# A nanobody against a helical face of Anti-CBASS protein 2

A lysine stands out among the small alanines on one helix of Anti-CBASS protein 2, from Pseudomonas phage JBD67. Like any lysine, it offers a partner two kinds of chemistry: a hydrocarbon stalk and a positively charged tip.

The target sequence is: MDNQHRKIAGYRELTQDDIDLMNRVKAVGAELLALQAALAGRLSTDLEVKQAAAKASKLAPEHESSPECVELRRFLAAEPLRWAAIAKTDIQTGVMALVRAIAQPEGC

The starting nanobody (VHH) is: QLQLVESGGGLVQAGGSLRLSCTASGSIYLIGWFRQGPGKEREFVAVISWRGGAQYYVDSVKGRFTISRDNAKNTLYLQMNSLKSEDTAVYYCAAYSEEDEDEGYWGKGTRVTVSS

Predicted starting complex, target first:
């Protein structure tokens, strides 16, 4: 018995159909992660813009009631950057789960 | 400490264009344009952050006005296109310096009149 051919525990032989589906799952996952990255970048830019607008609005009278300050407070309270980060993790975990469902390893 | 000098105001017909300039004497953190029309309170028009370049415009000027900067000349610009009579105002440059981000500095203003 040649130990050079040791297999990783829990690994099974994949059919071509299994491989094709894994590749499709990875491709769709990559597209969705690209959209998530684009959204996160847009939200980060939106935050910078809203912070600049709120800060600038304080140069004029009625600083605390300015529409720009109200909008920044609304934006921060909605926590859109936190939800975008949650989405990244959930997409990555979902792709991993789909790949696992195809591979059907033994154990955990 | 931060001095701001505006220029470029004048009389222009509706639909016309003007470019305002504001030269600063020191390091800028955040700089923008305000305006005060006849009988109105001074209102925010547009802002640009100096380092990141983030820009914001009030809805009434979006698509018509463009804020920009020239770092080498320490100068802020406001390109105003498709001007309307409602844009008639004294335009002020205003900024926060990098040395004191809590203290605002104002120029003396430049008058823009849009004739119908």
């Amino acid at each position: 018995m040649d130990n050079q051919h040791r297999k990783i525990a829990g690994y099974r032989e994949l059919t071509q159909d299994d491989i094709d589906l894994m590749n499709r799952v990875k491709a769709v996952g990559a597209e969705l992660l690209a959209l998530q990255a684009a959204l996160a970048g847009r939200l980060s830019t939106d935050l910078e813009v809203k912070q600049a607008a709120a800060k600038a609005s304080k140069l004029a009278p009625e600083h605390e009631s300015s529409p720009e300050c109200v909008e920044l407070r609304r934006f921060l309270a909605a926590e859109p950057l936190r939800w975008a980060a949650i989405a990244k993790t959930d997409i990555q975990t979902g792709v991993m789960a789909l790949v696992r469902a195809i591979a059907q390893p033994e154990g955990c | 400490q931060l001095q701001l000098v505006e220029s470029g105001g004048g009389l222009v017909q509706a639909g016309g264009s003007l470019r305002l300039s504001c030269t600063a004497s020191g390091s800028i953190y955040l700089i923008g344009w305000f305006r005060q029309g006849p009988g109105k309170e001074r209102e925010f028009v547009a802002v640009i952050s100096w380092r990141g370049g983030a820009q914001y415009y009030v809805d009434s000027v979006k698509g018509r006005f463009t804020i920009s900067r020239d770092n080498a000349k320490n100068t802020l610009y406001l390109q105003m296109n498709s001007l309307k009579s409602e844009d008639t105002a004294v335009y002020y440059c205003a900024a926060y310096s990098e040395e004191d981000e809590d203290e605002g500095y104002w120029g003396k203003g430049t008058r823009v009149t849009v004739s119908s």

That lysine is the target's Lys55. Numbering runs sequentially along each chain and follows no antibody scheme. Structures and outcomes alike are computed, with a model's judgment of the interface settling each comparison in place of an assay. Each round mutates the running best, initially the starting nanobody, which the model cannot place on the target with confidence.

## CDR2 and its surroundings

Round 1 makes A54D+A95M, and affinity for the target will probably decrease. The binder gains a negative charge in CDR2, its second antigen-binding loop, and a longer nonpolar side chain at the base of CDR3. Neither the start nor the variant has a reliable pose, so contacts cannot explain the decline.

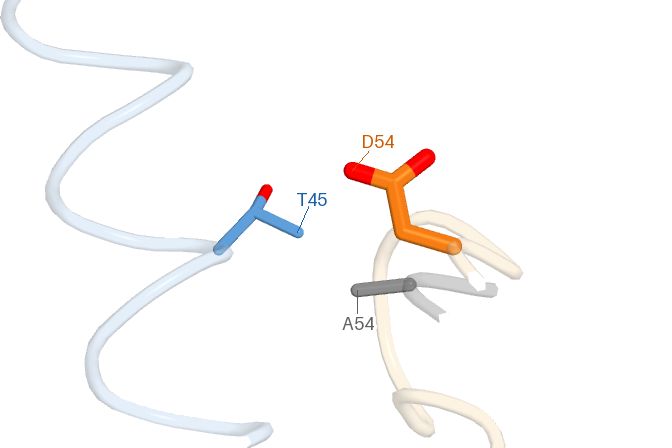
A54D near target Thr45, with the old binder laid onto the new pose, the old side chain gray, the new one orange and target residues blue. The close-ups each come from a single predicted structure, whose polar contacts are dashed; the discussion ignores those that don't recur across predictions.

For round 2, Y29A+A54P, the predicted binding is weakened relative to the running best. The binder loses an aromatic ring in CDR1, while proline restricts the backbone of CDR2. Either could be costly, but the placement remains too uncertain to tell.

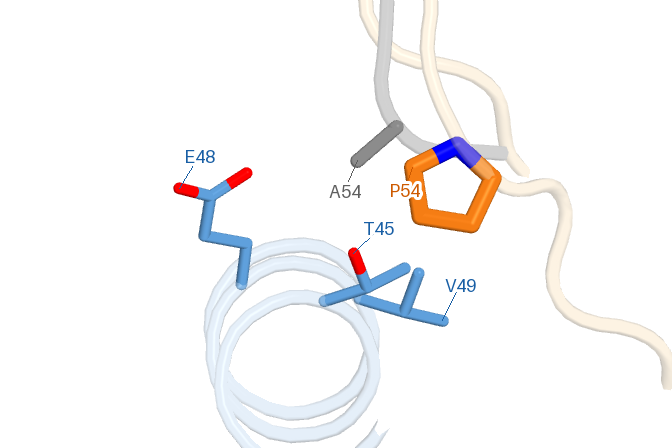
A54P with target Thr45, Glu48 and Val49.

With Y56K in place in round 3, the target is expected to be engaged less well than by the running best. A flexible cation replaces the binder's aromatic ring on the strand following CDR2. This single mutation suggests that tyrosine suits the position better, although there is no dependable geometry to show why. The start remains the running best.

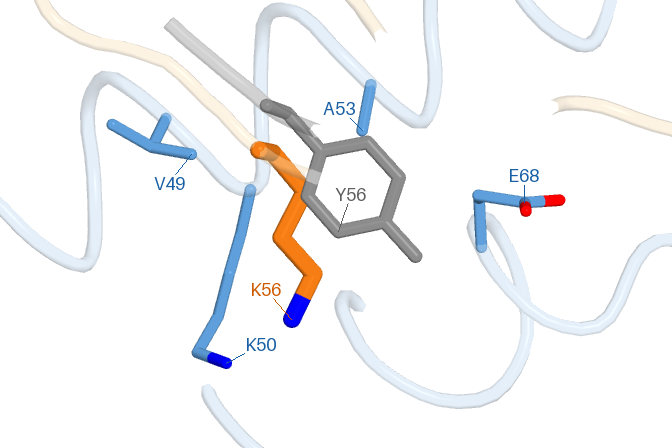
Y56K with target Val49, Lys50, Ala53 and Glu68.

After A54I+Q55T in round 4, affinity will probably increase. The nanobody now takes up a credible pose, in which its Ile54 rests against target Val49 and its Thr55 just grazes the same residue. Isoleucine reaches further than alanine and offers more nonpolar surface to a valine, a plausible source of the gain, though the two mutations are not tested apart. Both are carried forward.

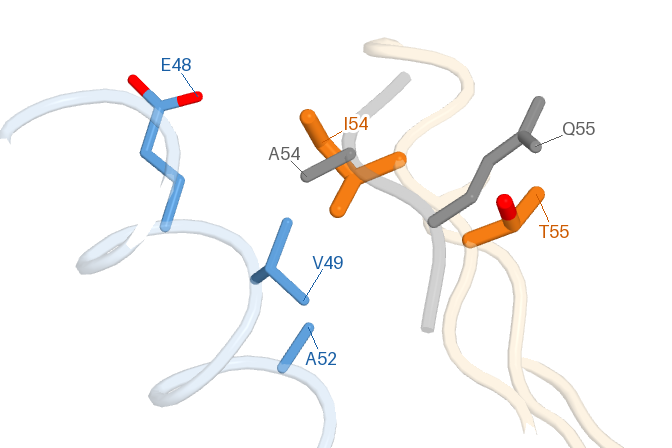
A54I+Q55T with target Glu48, Val49 and Ala52.

## The loops along the helix

For round 5, Y29A+I54P, the prediction is much weaker binding than that of the running best. Before the change, binder Tyr29 lies against target Lys55 and binder Ile54 against target Val49; afterwards, no pose is trustworthy. Alanine cannot cover a lysine stalk as a ring can, and proline may reshape CDR2, so the pair probably disturbs two separate patches.

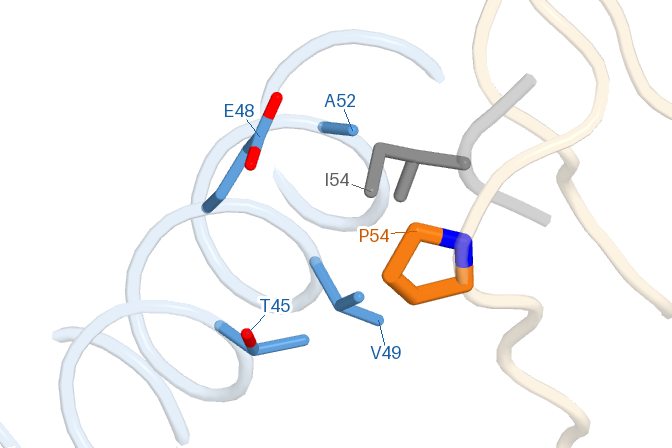
I54P with target Thr45, Glu48, Val49 and Ala52.

With I54R+E101W in round 6, the modelled engagement is far worse than for the running best. The binder's Ile54, which meets target Val49, becomes long and charged. Its CDR3 Glu101, which makes a backbone hydrogen bond to target Lys55, becomes bulky and aromatic. The model no longer settles on a placement. Poorer nonpolar packing and the removal of an acid near the lysine are both possible causes.

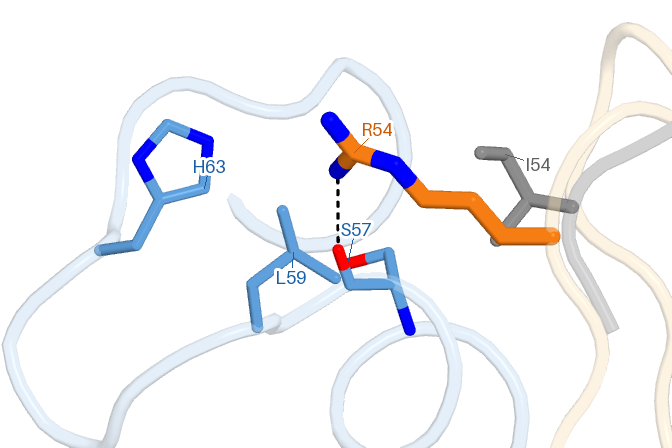
I54R with target Ser57, Leu59 and His63, the old binder laid onto the new pose.

## The outer parts of CDR2 and CDR3

Given E98D in round 7, affinity will probably stay put. This CDR3 acid shortens by one methylene, and neither form keeps a lasting contact with the target. Elsewhere, binder Arg42 comes to lie against target Pro61, while binder Phe44 leaves target Ser57. These shifts may offset each other, and the mutation is not retained in this round.

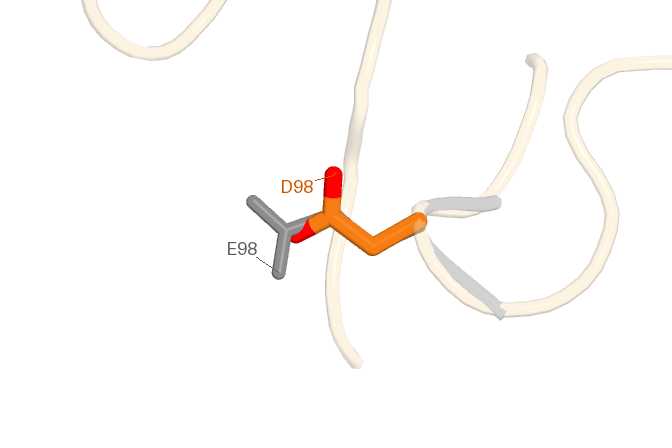
E98D, with no target residue close enough to be drawn.

For round 8, G52R+E98D, the predicted binding is improved relative to the running best. Binder Gly52 in CDR2 has no stable partner, whereas Arg52 forms a salt bridge with target Glu48. Binder Asp98 still makes no regular contact. Since E98D alone is about neutral, the arginine is the likely source of the gain, its long side chain bringing a positive charge to an acid on the helix. Both mutations join the running best.

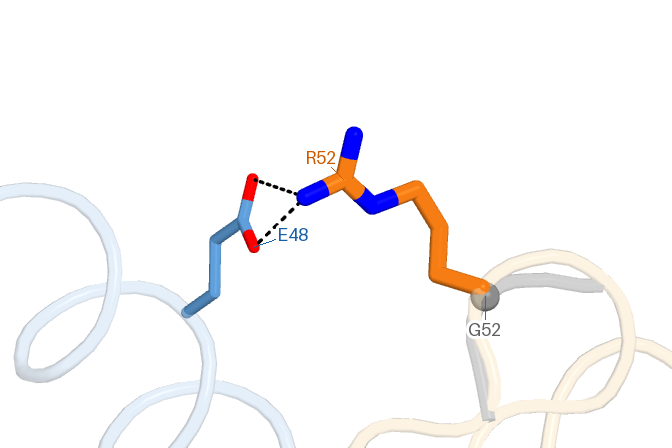
G52R with target Glu48.

With R51S in place in round 9, the target is predicted to be engaged about as well as by the running best. Neither arginine nor serine at this CDR2 position touches the target consistently. The contrast with the neighbouring Arg52 suggests that a positive charge helps when it has a partner within reach. The binder keeps Arg51.

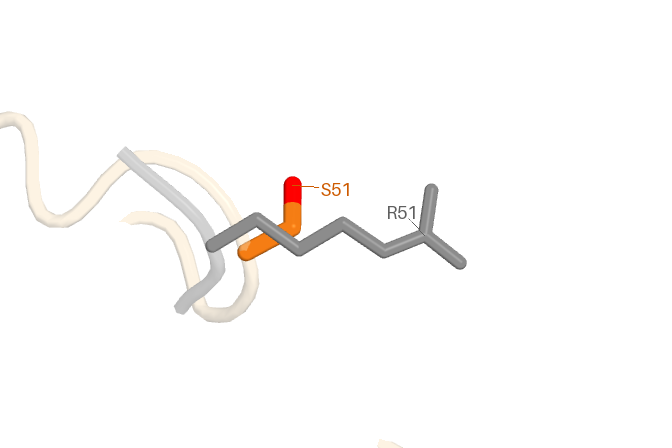
R51S, with no target residue near enough to appear.

## The face over the alanines and Lys55

In the event of L30E+D102E, round 10, affinity will probably fall sharply. In the running best, Leu30 of CDR1 nestles against target Ala52, Lys55 and Ala56, and Asp102 of CDR3 forms a salt bridge with that lysine. The variant cannot be placed reliably. Burying a carboxylate against alanines is likely to be costly, and lengthening the aspartate could misalign its ion pair, but this round cannot separate the two effects.

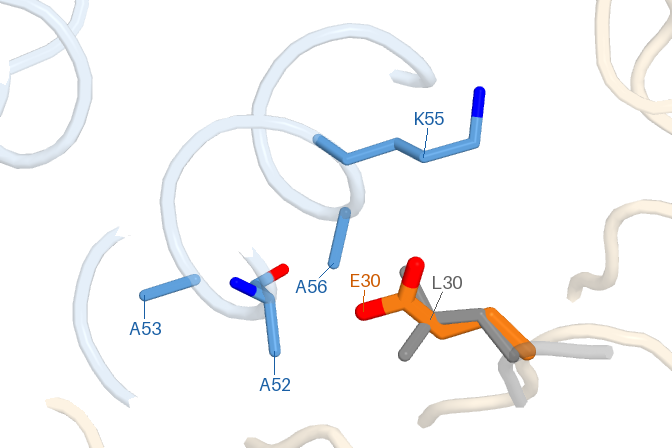
L30E with target Ala52, Ala53, Lys55 and Ala56.

For round 11, Y56M+A95Y, the computed binding is greatly weakened relative to the running best. Binder Tyr56 presses against target Val49, Ala53 and Glu68 and also hydrogen-bonds to Glu68, while binder Ala95 only brushes target Leu59. No convincing pose survives the mutations. Methionine lacks both the ring and the hydroxyl of tyrosine, and a tyrosine at the base of CDR3 may be too large. Either could be responsible, although round 3 independently supports keeping Tyr56.

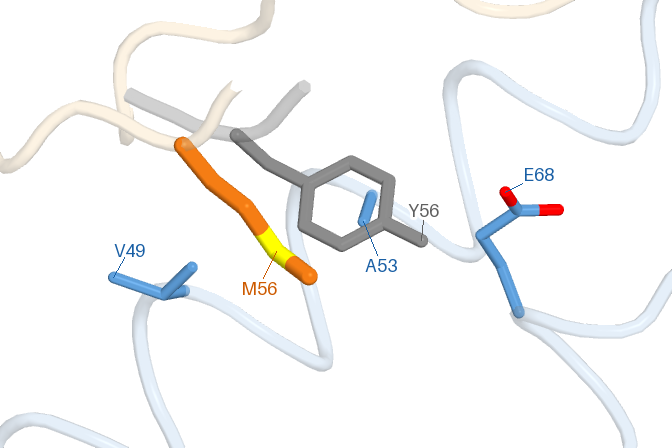
Y56M with target Val49, Ala53 and Glu68.

With S97P in place in round 12, the target is expected to be engaged better than by the running best. Neither serine nor proline at this CDR3 position holds a contact with the target. Elsewhere, binder Glu41 gains packing against target Pro61, and the salt bridge from binder Asp102 to target Lys55 disappears. These contacts do not readily explain the gain; proline may act indirectly, by stiffening the loop in a useful shape. The mutation is carried forward.

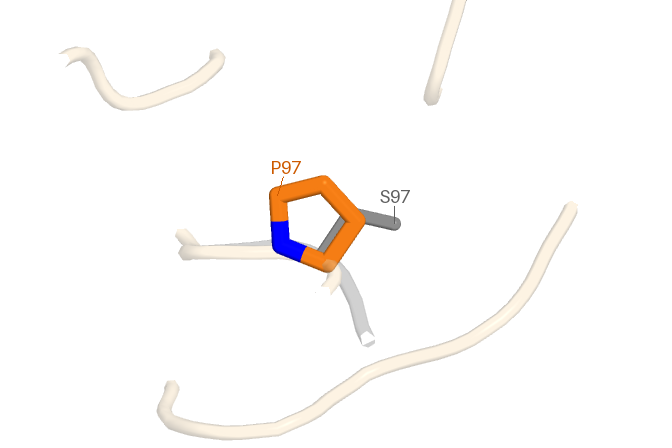
S97P, with no target residue within drawing distance.

Following R51S+Y96R in round 13, affinity will probably drop steeply. Binder Arg51 has no persistent contact, but Tyr96 in CDR3 lies across target Lys55 and Leu59 and hydrogen-bonds to the lysine's backbone. The variant has no well-defined placement. R51S is about neutral on the earlier background of round 9, which points to Y96R. Arginine there removes the ring and probably sets one positive charge beside another.

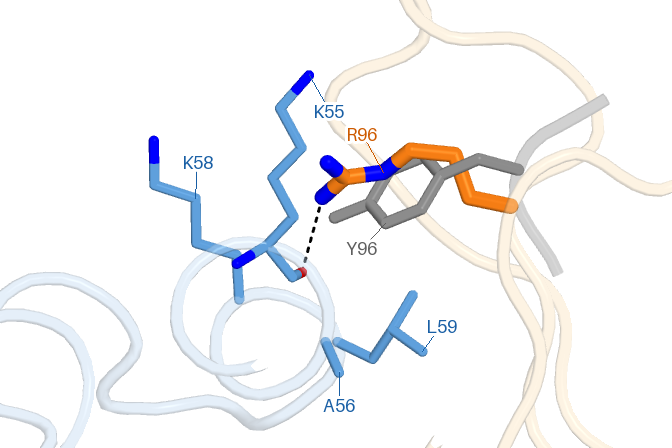
Y96R with target Lys55, Ala56, Lys58 and Leu59.

For round 14, L30V, the predicted binding is far weaker than that of the running best. Binder Leu30 covers target Ala52, Lys55 and Ala56, and with valine the model loses confidence in the pose altogether. Valine is still nonpolar, but it is shorter and branches closer to the backbone. Alanines project very little from a helix, so the binder probably has to supply the reach. Together with round 10, this suggests a need for both leucine's shape and its nonpolar character.

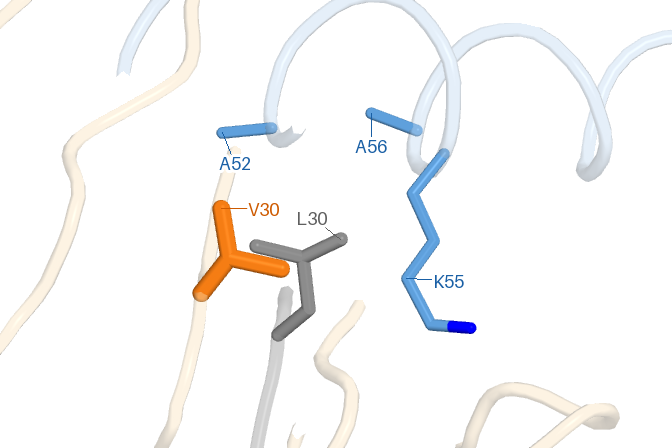
L30V with target Ala52, Lys55 and Ala56.

## The interface as a whole

The highest-ranked variant is that of round 12, which carries G52R+A54I+Q55T+S97P+E98D. It is predicted to bind far better than the start, and its modelled interface is moderately confident.

Its sequence is: QLQLVESGGGLVQAGGSLRLSCTASGSIYLIGWFRQGPGKEREFVAVISWRRGITYYVDSVKGRFTISRDNAKNTLYLQMNSLKSEDTAVYYCAAYPDEDEDEGYWGKGTRVTVSS

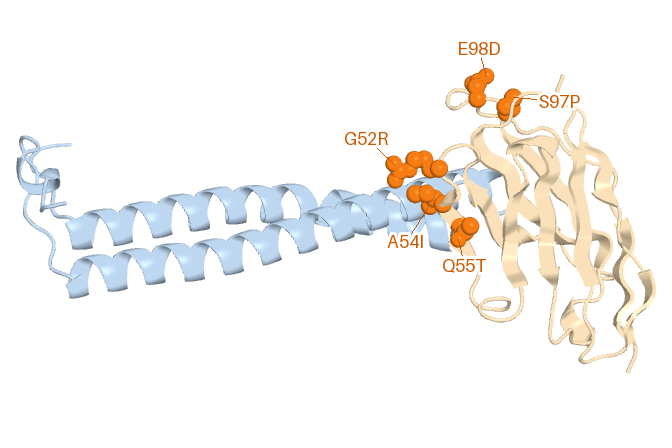
The whole final complex, with the target pale blue, the binder pale orange and the side chains that differ from the start as orange spheres.

The predictions favor a binder that covers this helix with nonpolar and aromatic side chains. Around target Lys55, that means binder Tyr29 and Tyr96 against the lysine, Leu30 reaching the nearby alanines, and a backbone hydrogen bond from Glu101. Towards target Glu48 and Val49, it means binder Arg52 for the salt bridge, Ile54 for packing on both residues, and Tyr56, which also bonds to target Glu68. Away from direct contact, proline is favored at binder position 97, while R51S and E98D make little difference.

The binder's framework completes the modelled surface, although no round tests these positions. Its Phe44 meets target Ala56, Ser57 and Glu68, and its Val47 meets target Ala56. Its Phe34 covers target Leu59 and Ala60, its Trp106 also rests on that leucine, and its Glu41 lies against target Pro61.

The predictions most directly disfavor shortening binder Leu30 to valine or replacing Tyr56 with lysine. On the less separable evidence of paired mutations, they also argue against a charge at binder positions 30, 54 or 96, proline at 54, bulk at 95 or 101, and loss of the ring at 29.